# Designing a minibinder for a putative quinol monooxygenase

The target is a putative quinol monooxygenase from Actinomyces massiliensis.

Target sequence: MITIVATFSIPEDNRERFIELAHRLAAGSRAEAGNASYRFVISREDAGVFAFIEEWADTAAVDSHNASEHFTALVPRMVELSDSAPVITQYEEV

Starting binder: MLQELIDELKEAIKLAENGDNKGGAELAKIVIKKYEAIKSQYDFNQLMPVKLGLILEYFEEGKDPKKTIMFAKTAIEYVKKAQEKAAQ

The predicted pose of the binder on its target:
């Protein structure tokens, strides 16, 4: 089981569009066979900070996700809306 | 090797600053080809191909060079991190 935390910082004018794209990304991601969980969340401390908290079965599931149509179609548009580089960190359970 | 990618991405920044979209697009294609040839040998950030694709797209479509520069600076940091990991 691989946990991914992907964090985006989004300026106010871009938040509505980002949220729209994020919901589409989450819906497609949850439909993947290798996805155990895919949550889109907002920071309680900074209204411009959003995260995806993801659980994938294994590295093959992550690779399949990164190659998926919904990832390749939506993530570049979401990166364009960001005011800084998204932070993506992967974890394994100990 | 990885230093070549860094040097070429720095040149892409200069081309974006100068509004040279044609030269920038040709350089971005070279960088993508080099990245693809070596990506399995190093531990690159999973957004590296997204950043390179955006750099190419922005040059080809004449999009905002400030964004192109931002993507290129981030790609440089991804290469530096891959260098750091390989040295460990």

Every structure here, and every gain, loss or tie, is a computational estimate rather than a measurement.

## Helix 4 and an outlying loop position

Q: Suppose Asp43→Glu and Tyr78→Asp are introduced into the starting binder. What happens to binding?

A: It is predicted to improve. Loop position 43 makes no steady contact either way. In helix 4, Tyr78 only grazes the target's Pro86, and Asp loses even that, so the contacts do not explain the gain. This design becomes the reference, the best so far, on which further mutations are made.

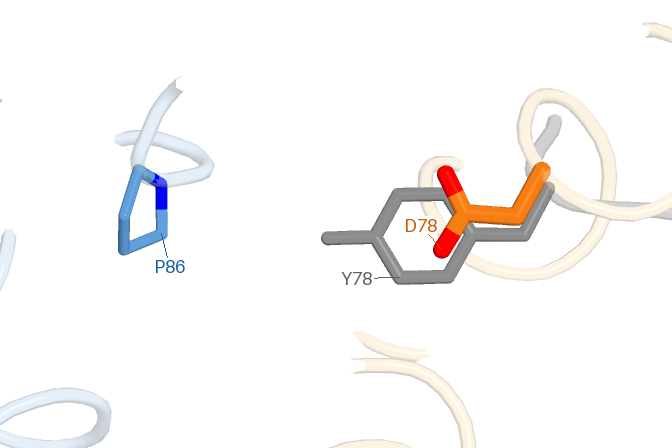
Tyr78→Asp near the target's Pro86, with the old side chain gray, the new one orange and target residues blue. The close-ups each come from a single predicted structure, whose polar contacts are dashed; only those that persist from model to model count as bonds in the text.

Q: Where does Lys67→Glu land relative to the reference?

A: Far below it in predicted binding. From helix 4, Lys67 hydrogen-bonds to the backbone of the target's Glu80 and Ser82, where a helix gives way to a loop. Glu makes no steady contact, probably because it cannot donate to backbone carbonyls and brings negative charge to an acidic region. Lys67 stays.

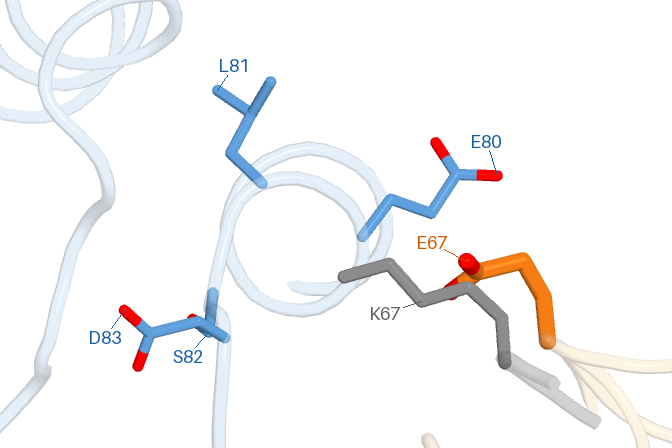
Lys67→Glu beside target residues Glu80, Leu81, Ser82 and Asp83.

## The face of helix 3

Q: A colleague thinks Leu54→Trp binds more poorly than the reference. Do the predictions agree?

A: Yes, by a wide margin. Leu54 rests against the target's Val79, whereas with Trp the binder cannot be placed with confidence. The large ring may not fit against the target helix. The mutation is dropped.

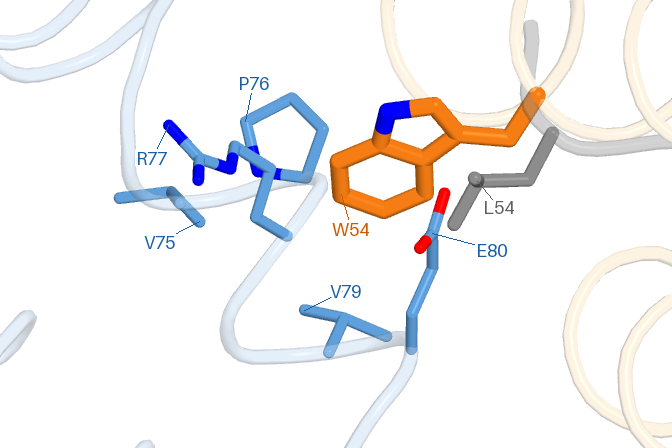
Leu54→Trp facing the target's Pro76, Arg77, Val79 and Glu80.

Q: What if Lys51→Tyr is introduced?

A: Binding is expected to improve. Lys51 has no steady partner in the reference, while Tyr packs against the target's Val79. Covering that hydrophobic side chain with a ring plausibly outweighs the lost contact between binder Phe71 and target Glu80. This is the new reference.

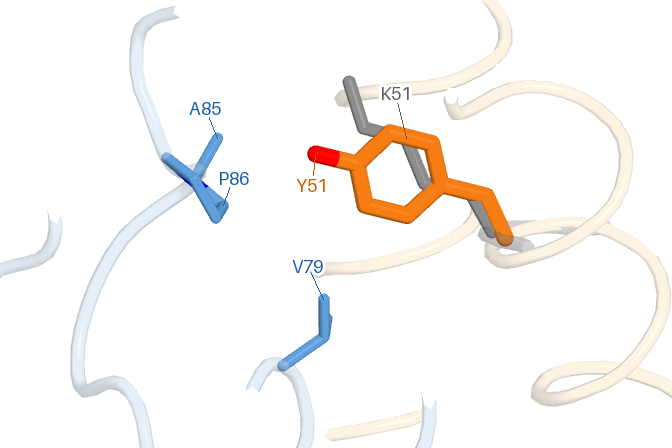
Lys51→Tyr near target residues Val79, Ala85 and Pro86.

## Around the rim

Q: How does Ala28→Met with Thr74→Val compare with the reference?

A: It is on par in the predictions. Position 28, in helix 2, stays clear of the target. In helix 4, Val74 leans on the target's Ala85 just as the similarly shaped Thr does, suggesting that the hydroxyl matters little. Neither mutation is kept.

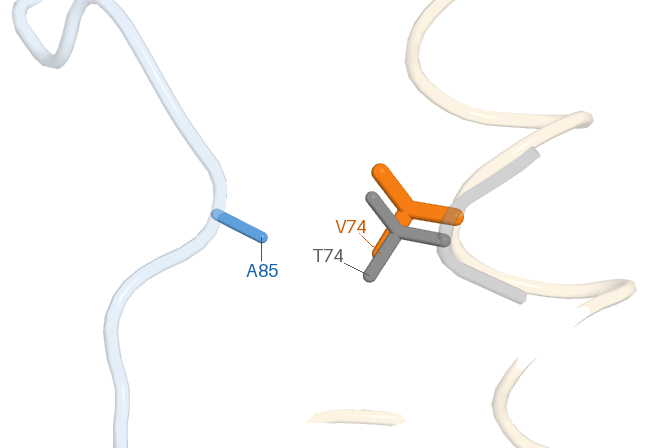
Thr74→Val next to the target's Ala85.

Q: Is it true that Gln46→Ile weakens binding?

A: No, predicted binding is comparable. In the loop before helix 3, Gln46 packs on Ile88 of a target strand. Ile keeps that contact and also reaches the target's Asn66, to no apparent benefit. The reference stands.

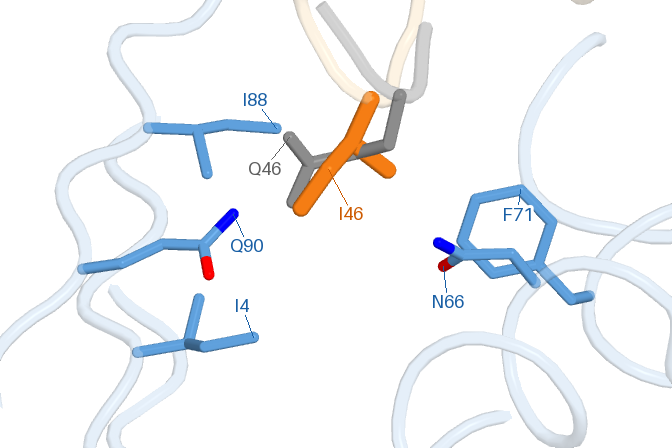
Gln46→Ile among target residues Asn66, Phe71, Ile88 and Gln90.

## Helix 3 and its neighbours

Q: Suppose we make Leu47→Met and Tyr58→Met, both in helix 3. What follows?

A: Binding probably weakens. Leu47 lies against the target's Pro86 and Ile88, and Met trades Pro86 for Val75. Tyr58 packs on and hydrogen-bonds to the target's Glu80, and Met does neither. Other contacts rearrange, with binder Tyr51 leaving target Val79. Either mutation could be responsible, and both are discarded.

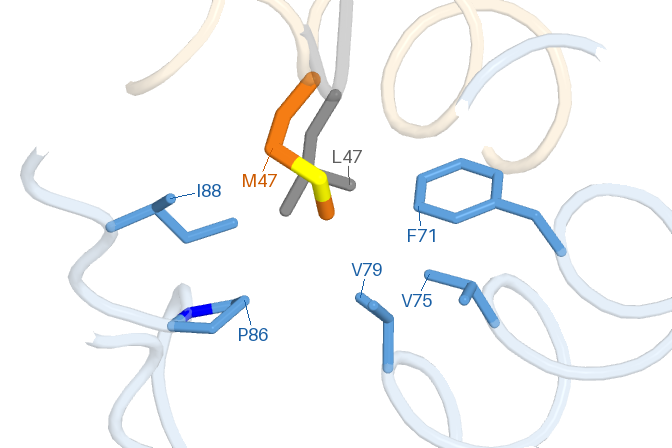
Leu47→Met with the target's Val75, Val79, Pro86 and Ile88.

Q: Where does the combination of Leu5→Ile, Gln46→Ile and Thr74→Ala land?

A: Above the reference in predicted binding, and all three are carried forward. Position 5, in helix 1, makes no steady contact, Ile46 again adds the target's Asn66, and Ala74 only brushes its Ala85. Binder Met70 now packs on target Ser84, and binder Phe71 on target Val79 and Glu80. Meanwhile Glu80 loses its packing with the binder's Leu54 and Tyr58 and its salt bridge with Lys63.

Perhaps the smaller Ala lets helix 4 settle differently, but no mutation can be credited individually, and Gln46→Ile alone is neutral.

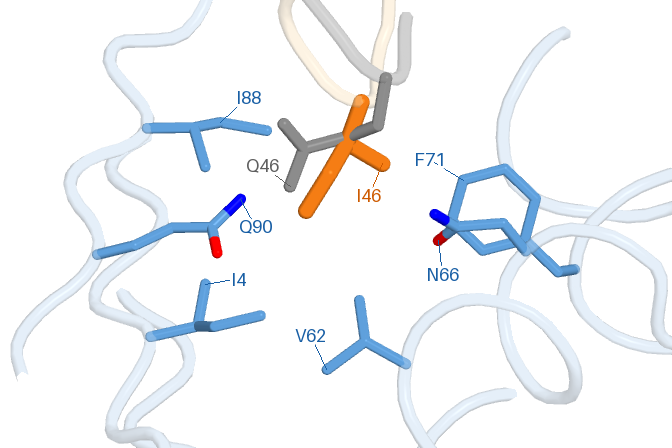
Gln46→Ile with target residues Ile4, Val62, Asn66, Phe71 and Ile88.

Q: My colleague expects Leu47→Ala to bind less well than the reference. Is that so?

A: Yes, according to the prediction. Leu47 now spans the target's Val79, Pro86 and Ile88, while Ala scarcely reaches Ile88. A new hydrogen bond from binder Asn45 to the backbone of target Ile88 apparently cannot replace that hydrophobic packing. Leu47 is retained.

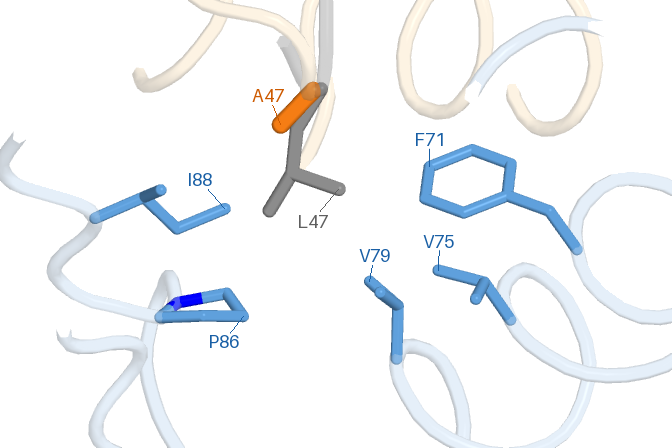
Leu47→Ala facing the target's Val79, Pro86 and Ile88.

Q: What would Val50→Leu do to binding?

A: It would likely weaken it greatly. From helix 3, Val50 sits on the target's Pro76 and Val79. Leu also reaches Val75, but binder Tyr51 loses target Val79 and binder Leu54 loses target Pro76. The longer side chain seems to prop the helices apart at its neighbours' expense, so Val50 stays.

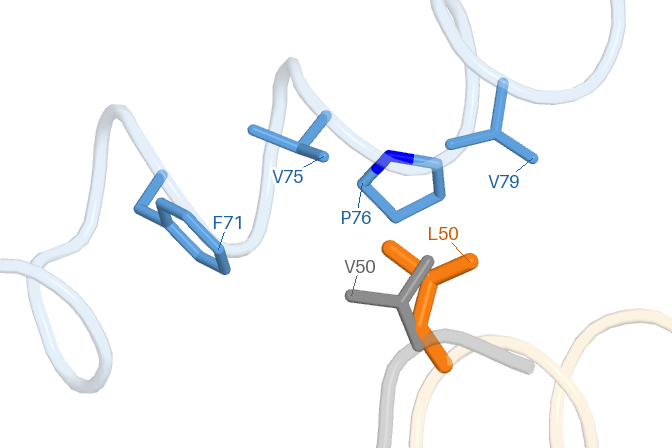
Val50→Leu against target residues Val75, Pro76 and Val79.

Q: Where does a design with Val50→Ile, Glu57→Arg and Lys67→Arg fall?

A: Far below the reference, as computed. Like Leu, Ile50 adds the target's Val75, and binder Leu54 again loses target Pro76. In helix 3, Glu57 pairs with the target's Arg77 but lies near the like-charged Glu80, and Arg pairs with Glu80 instead. Arg67 keeps the backbone bonds of Lys and adds one to the target's Val79.

The echo of Val50→Leu suggests crowding at position 50, though the arginines may contribute. None of the three is kept.

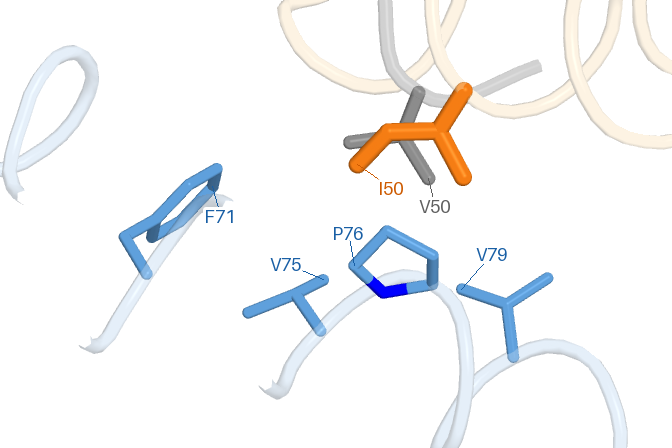
Val50→Ile beside the target's Phe71, Val75, Pro76 and Val79.

## Helix 4 and the start of helix 3

Q: Is a colleague right that Lys67→Leu, Met70→Gly and Phe71→Trp together bind more poorly?

A: Yes, weaker binding is predicted. Leu67 cannot make the side-chain hydrogen bonds to the target backbone, and Gly70 gives up the target's Ser84 and may loosen helix 4. Trp71 covers the target's Val79 and Glu80 as Phe does. The lost contacts are the likelier cause, although nothing separates the mutations. The reference is unchanged.

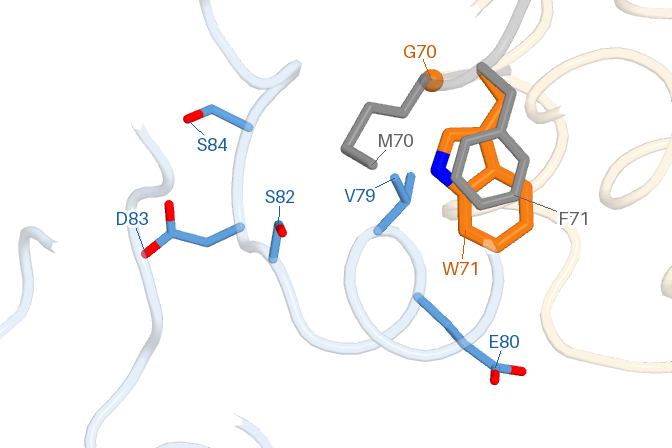
Phe71→Trp and Met70→Gly near target residues Val79, Glu80, Ser82 and Ser84.

Q: Suppose Asn45→Pro goes into the loop before helix 3. What happens?

A: Binding is predicted to improve. Asn45 makes only glancing contact with the target's Ile88, and Pro makes no steady contact, so the interface offers no explanation. Proline restricts the backbone and may steady the loop next to binder Ile46 and Leu47. This design becomes the reference.

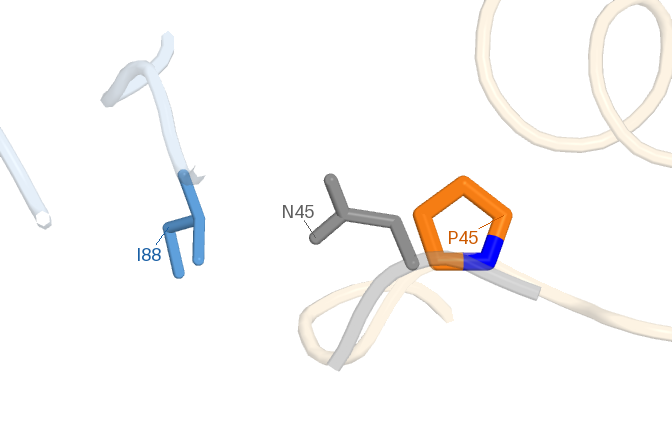
Asn45→Pro near the target's Ile88.

Q: How does Leu47→Gly with Phe71→Gln stand against the reference?

A: Far below it in the predictions. Gly47 gives up the target's Val79 and Pro86 and hardly meets Ile88, while Gln71 touches target Ala85 instead of Glu80. The whole binder shifts: Val50 leaves the target's Pro76 and Val79, and Ile46 moves from target Phe71 toward Val62, Thr89 and Gln90. The result fits the cost of Leu47→Ala, though Gln71 may share the blame. Both are set aside.

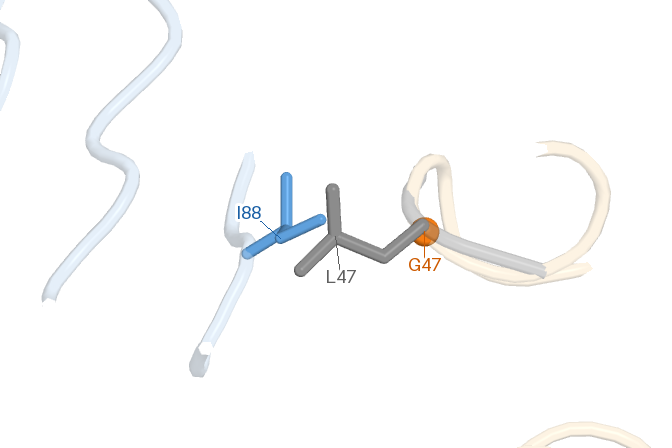
Leu47→Gly near the target's Ile88, with the old binder laid onto the new pose.

## Across the binding face

Q: Is it true that Leu54→Val with Lys67→Tyr binds less well than the reference?

A: Yes, far less well in the model. Leu54 covers the target's Pro76 and Val79, but the shorter Val meets Glu80 instead. Tyr67 merely skims the target's Ser82 and loses the backbone bonds, and binder Tyr58 no longer hydrogen-bonds to target Glu80. Both mutations plausibly hurt, and neither is kept.

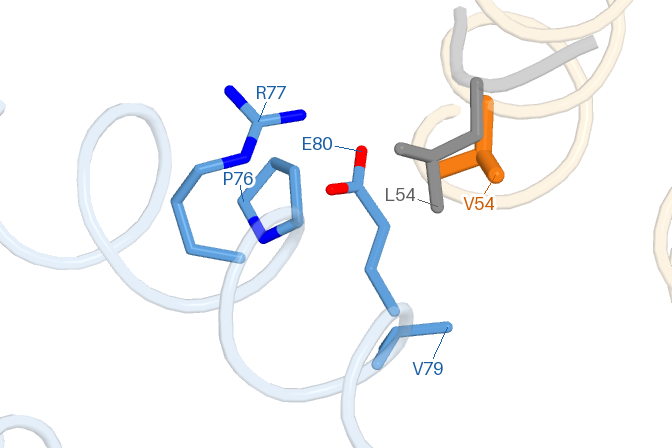
Leu54→Val opposite target residues Pro76, Arg77, Val79 and Glu80.

Q: Suppose Ile46→Arg is introduced. What becomes of binding?

A: Probably little changes. Ile46 packs on the target's Phe71 and Ile88. Arg keeps both, reaches the target's Ile4, forms a salt bridge with its Glu54 and hydrogen-bonds to its Asn66. The cost of removing water from a charged group and fixing a flexible chain may cancel those additions. Ile46 stays.

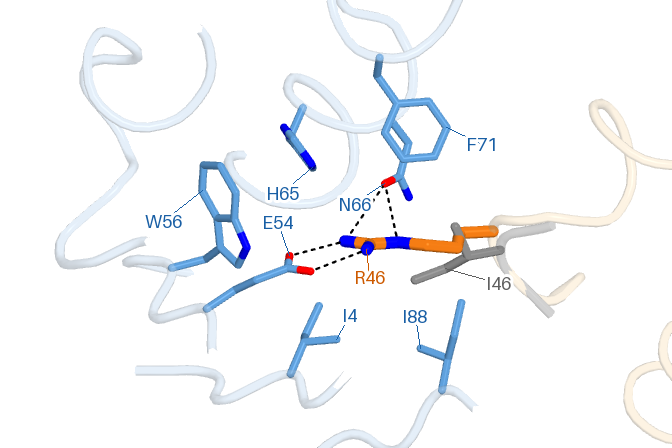
Ile46→Arg among the target's Ile4, Glu54, Asn66, Phe71 and Ile88.

Q: Where does Ile46→Gln, which restores the starting residue, land?

A: Level with the reference in predicted binding. Gln keeps the target's Ile88 and swaps its Phe71 for Asn66, while binder Leu47 loses target Val79. Position 46 appears tolerant, perhaps because every residue tried there can lie against Ile88. The reference holds.

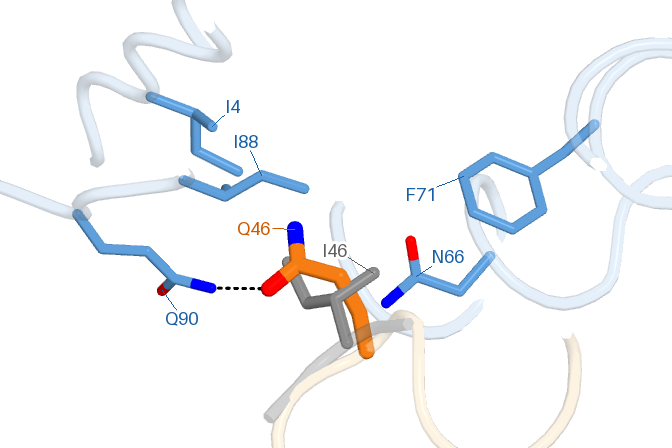
Ile46→Gln with target residues Asn66, Phe71, Ile88 and Gln90.

Q: A colleague suspects that Leu54→Arg binds more poorly. What does the prediction say?

A: It agrees, and the drop is large. Leu54 packs on the target's Pro76 and Val79, but Arg, like Trp, leaves no reliable bound arrangement. A long, charged side chain probably suits this close hydrophobic contact poorly. Leu54 is retained.

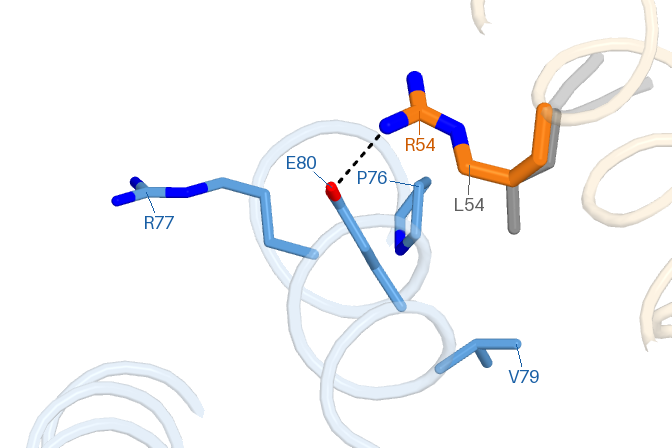
Leu54→Arg facing the target's Pro76, Arg77, Val79 and Glu80.

## What this target wants

The best design carries Leu5→Ile, Asp43→Glu, Asn45→Pro, Gln46→Ile, Lys51→Tyr, Thr74→Ala and Tyr78→Asp. It is predicted to bind far better than the starting binder, and its interface is modelled with confidence.

Final binder: MLQEIIDELKEAIKLAENGDNKGGAELAKIVIKKYEAIKSQYEFPILMPVYLGLILEYFEEGKDPKKTIMFAKAAIEDVKKAQEKAAQ

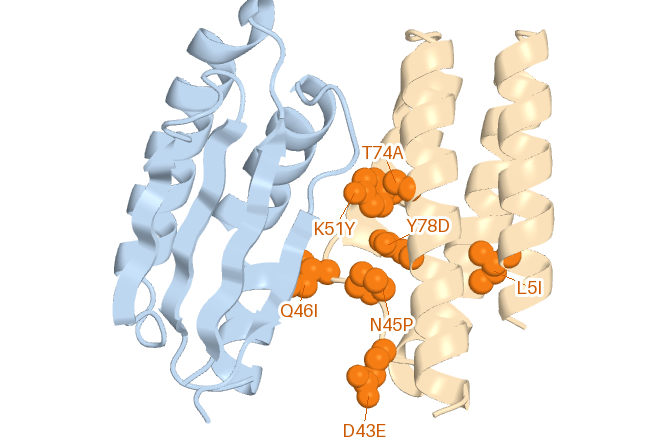
The final complex, with the target pale blue, the binder pale orange and side chains that differ from the start as orange spheres.

The predictions favor a closely fitted hydrophobic face on helix 3, covering the target's Pro76, Val79, Pro86 and Ile88. On the binder, that means Leu at 47, the compact Val at 50, a Tyr ring at 51 and Leu at 54. Beside this patch they favor a hydrogen-bond donor, Lys67, for the backbone of the target's Glu80 and Ser82.

The binder's Glu57 pairs with target Arg77, its Tyr58 and Phe71 meet target Glu80, and its Met70 rests on target Ser84, though none of these is tested alone. In the binder's loop, Pro is favored at 45, while 46 accepts Ile, Gln or Arg.

The predictions argue against shrinking binder position 47, enlarging 50, putting bulk or positive charge at 54, or placing an acid at 67. Extra contacts alone do not promise better predicted binding, especially when they cost neighbouring residues their fit.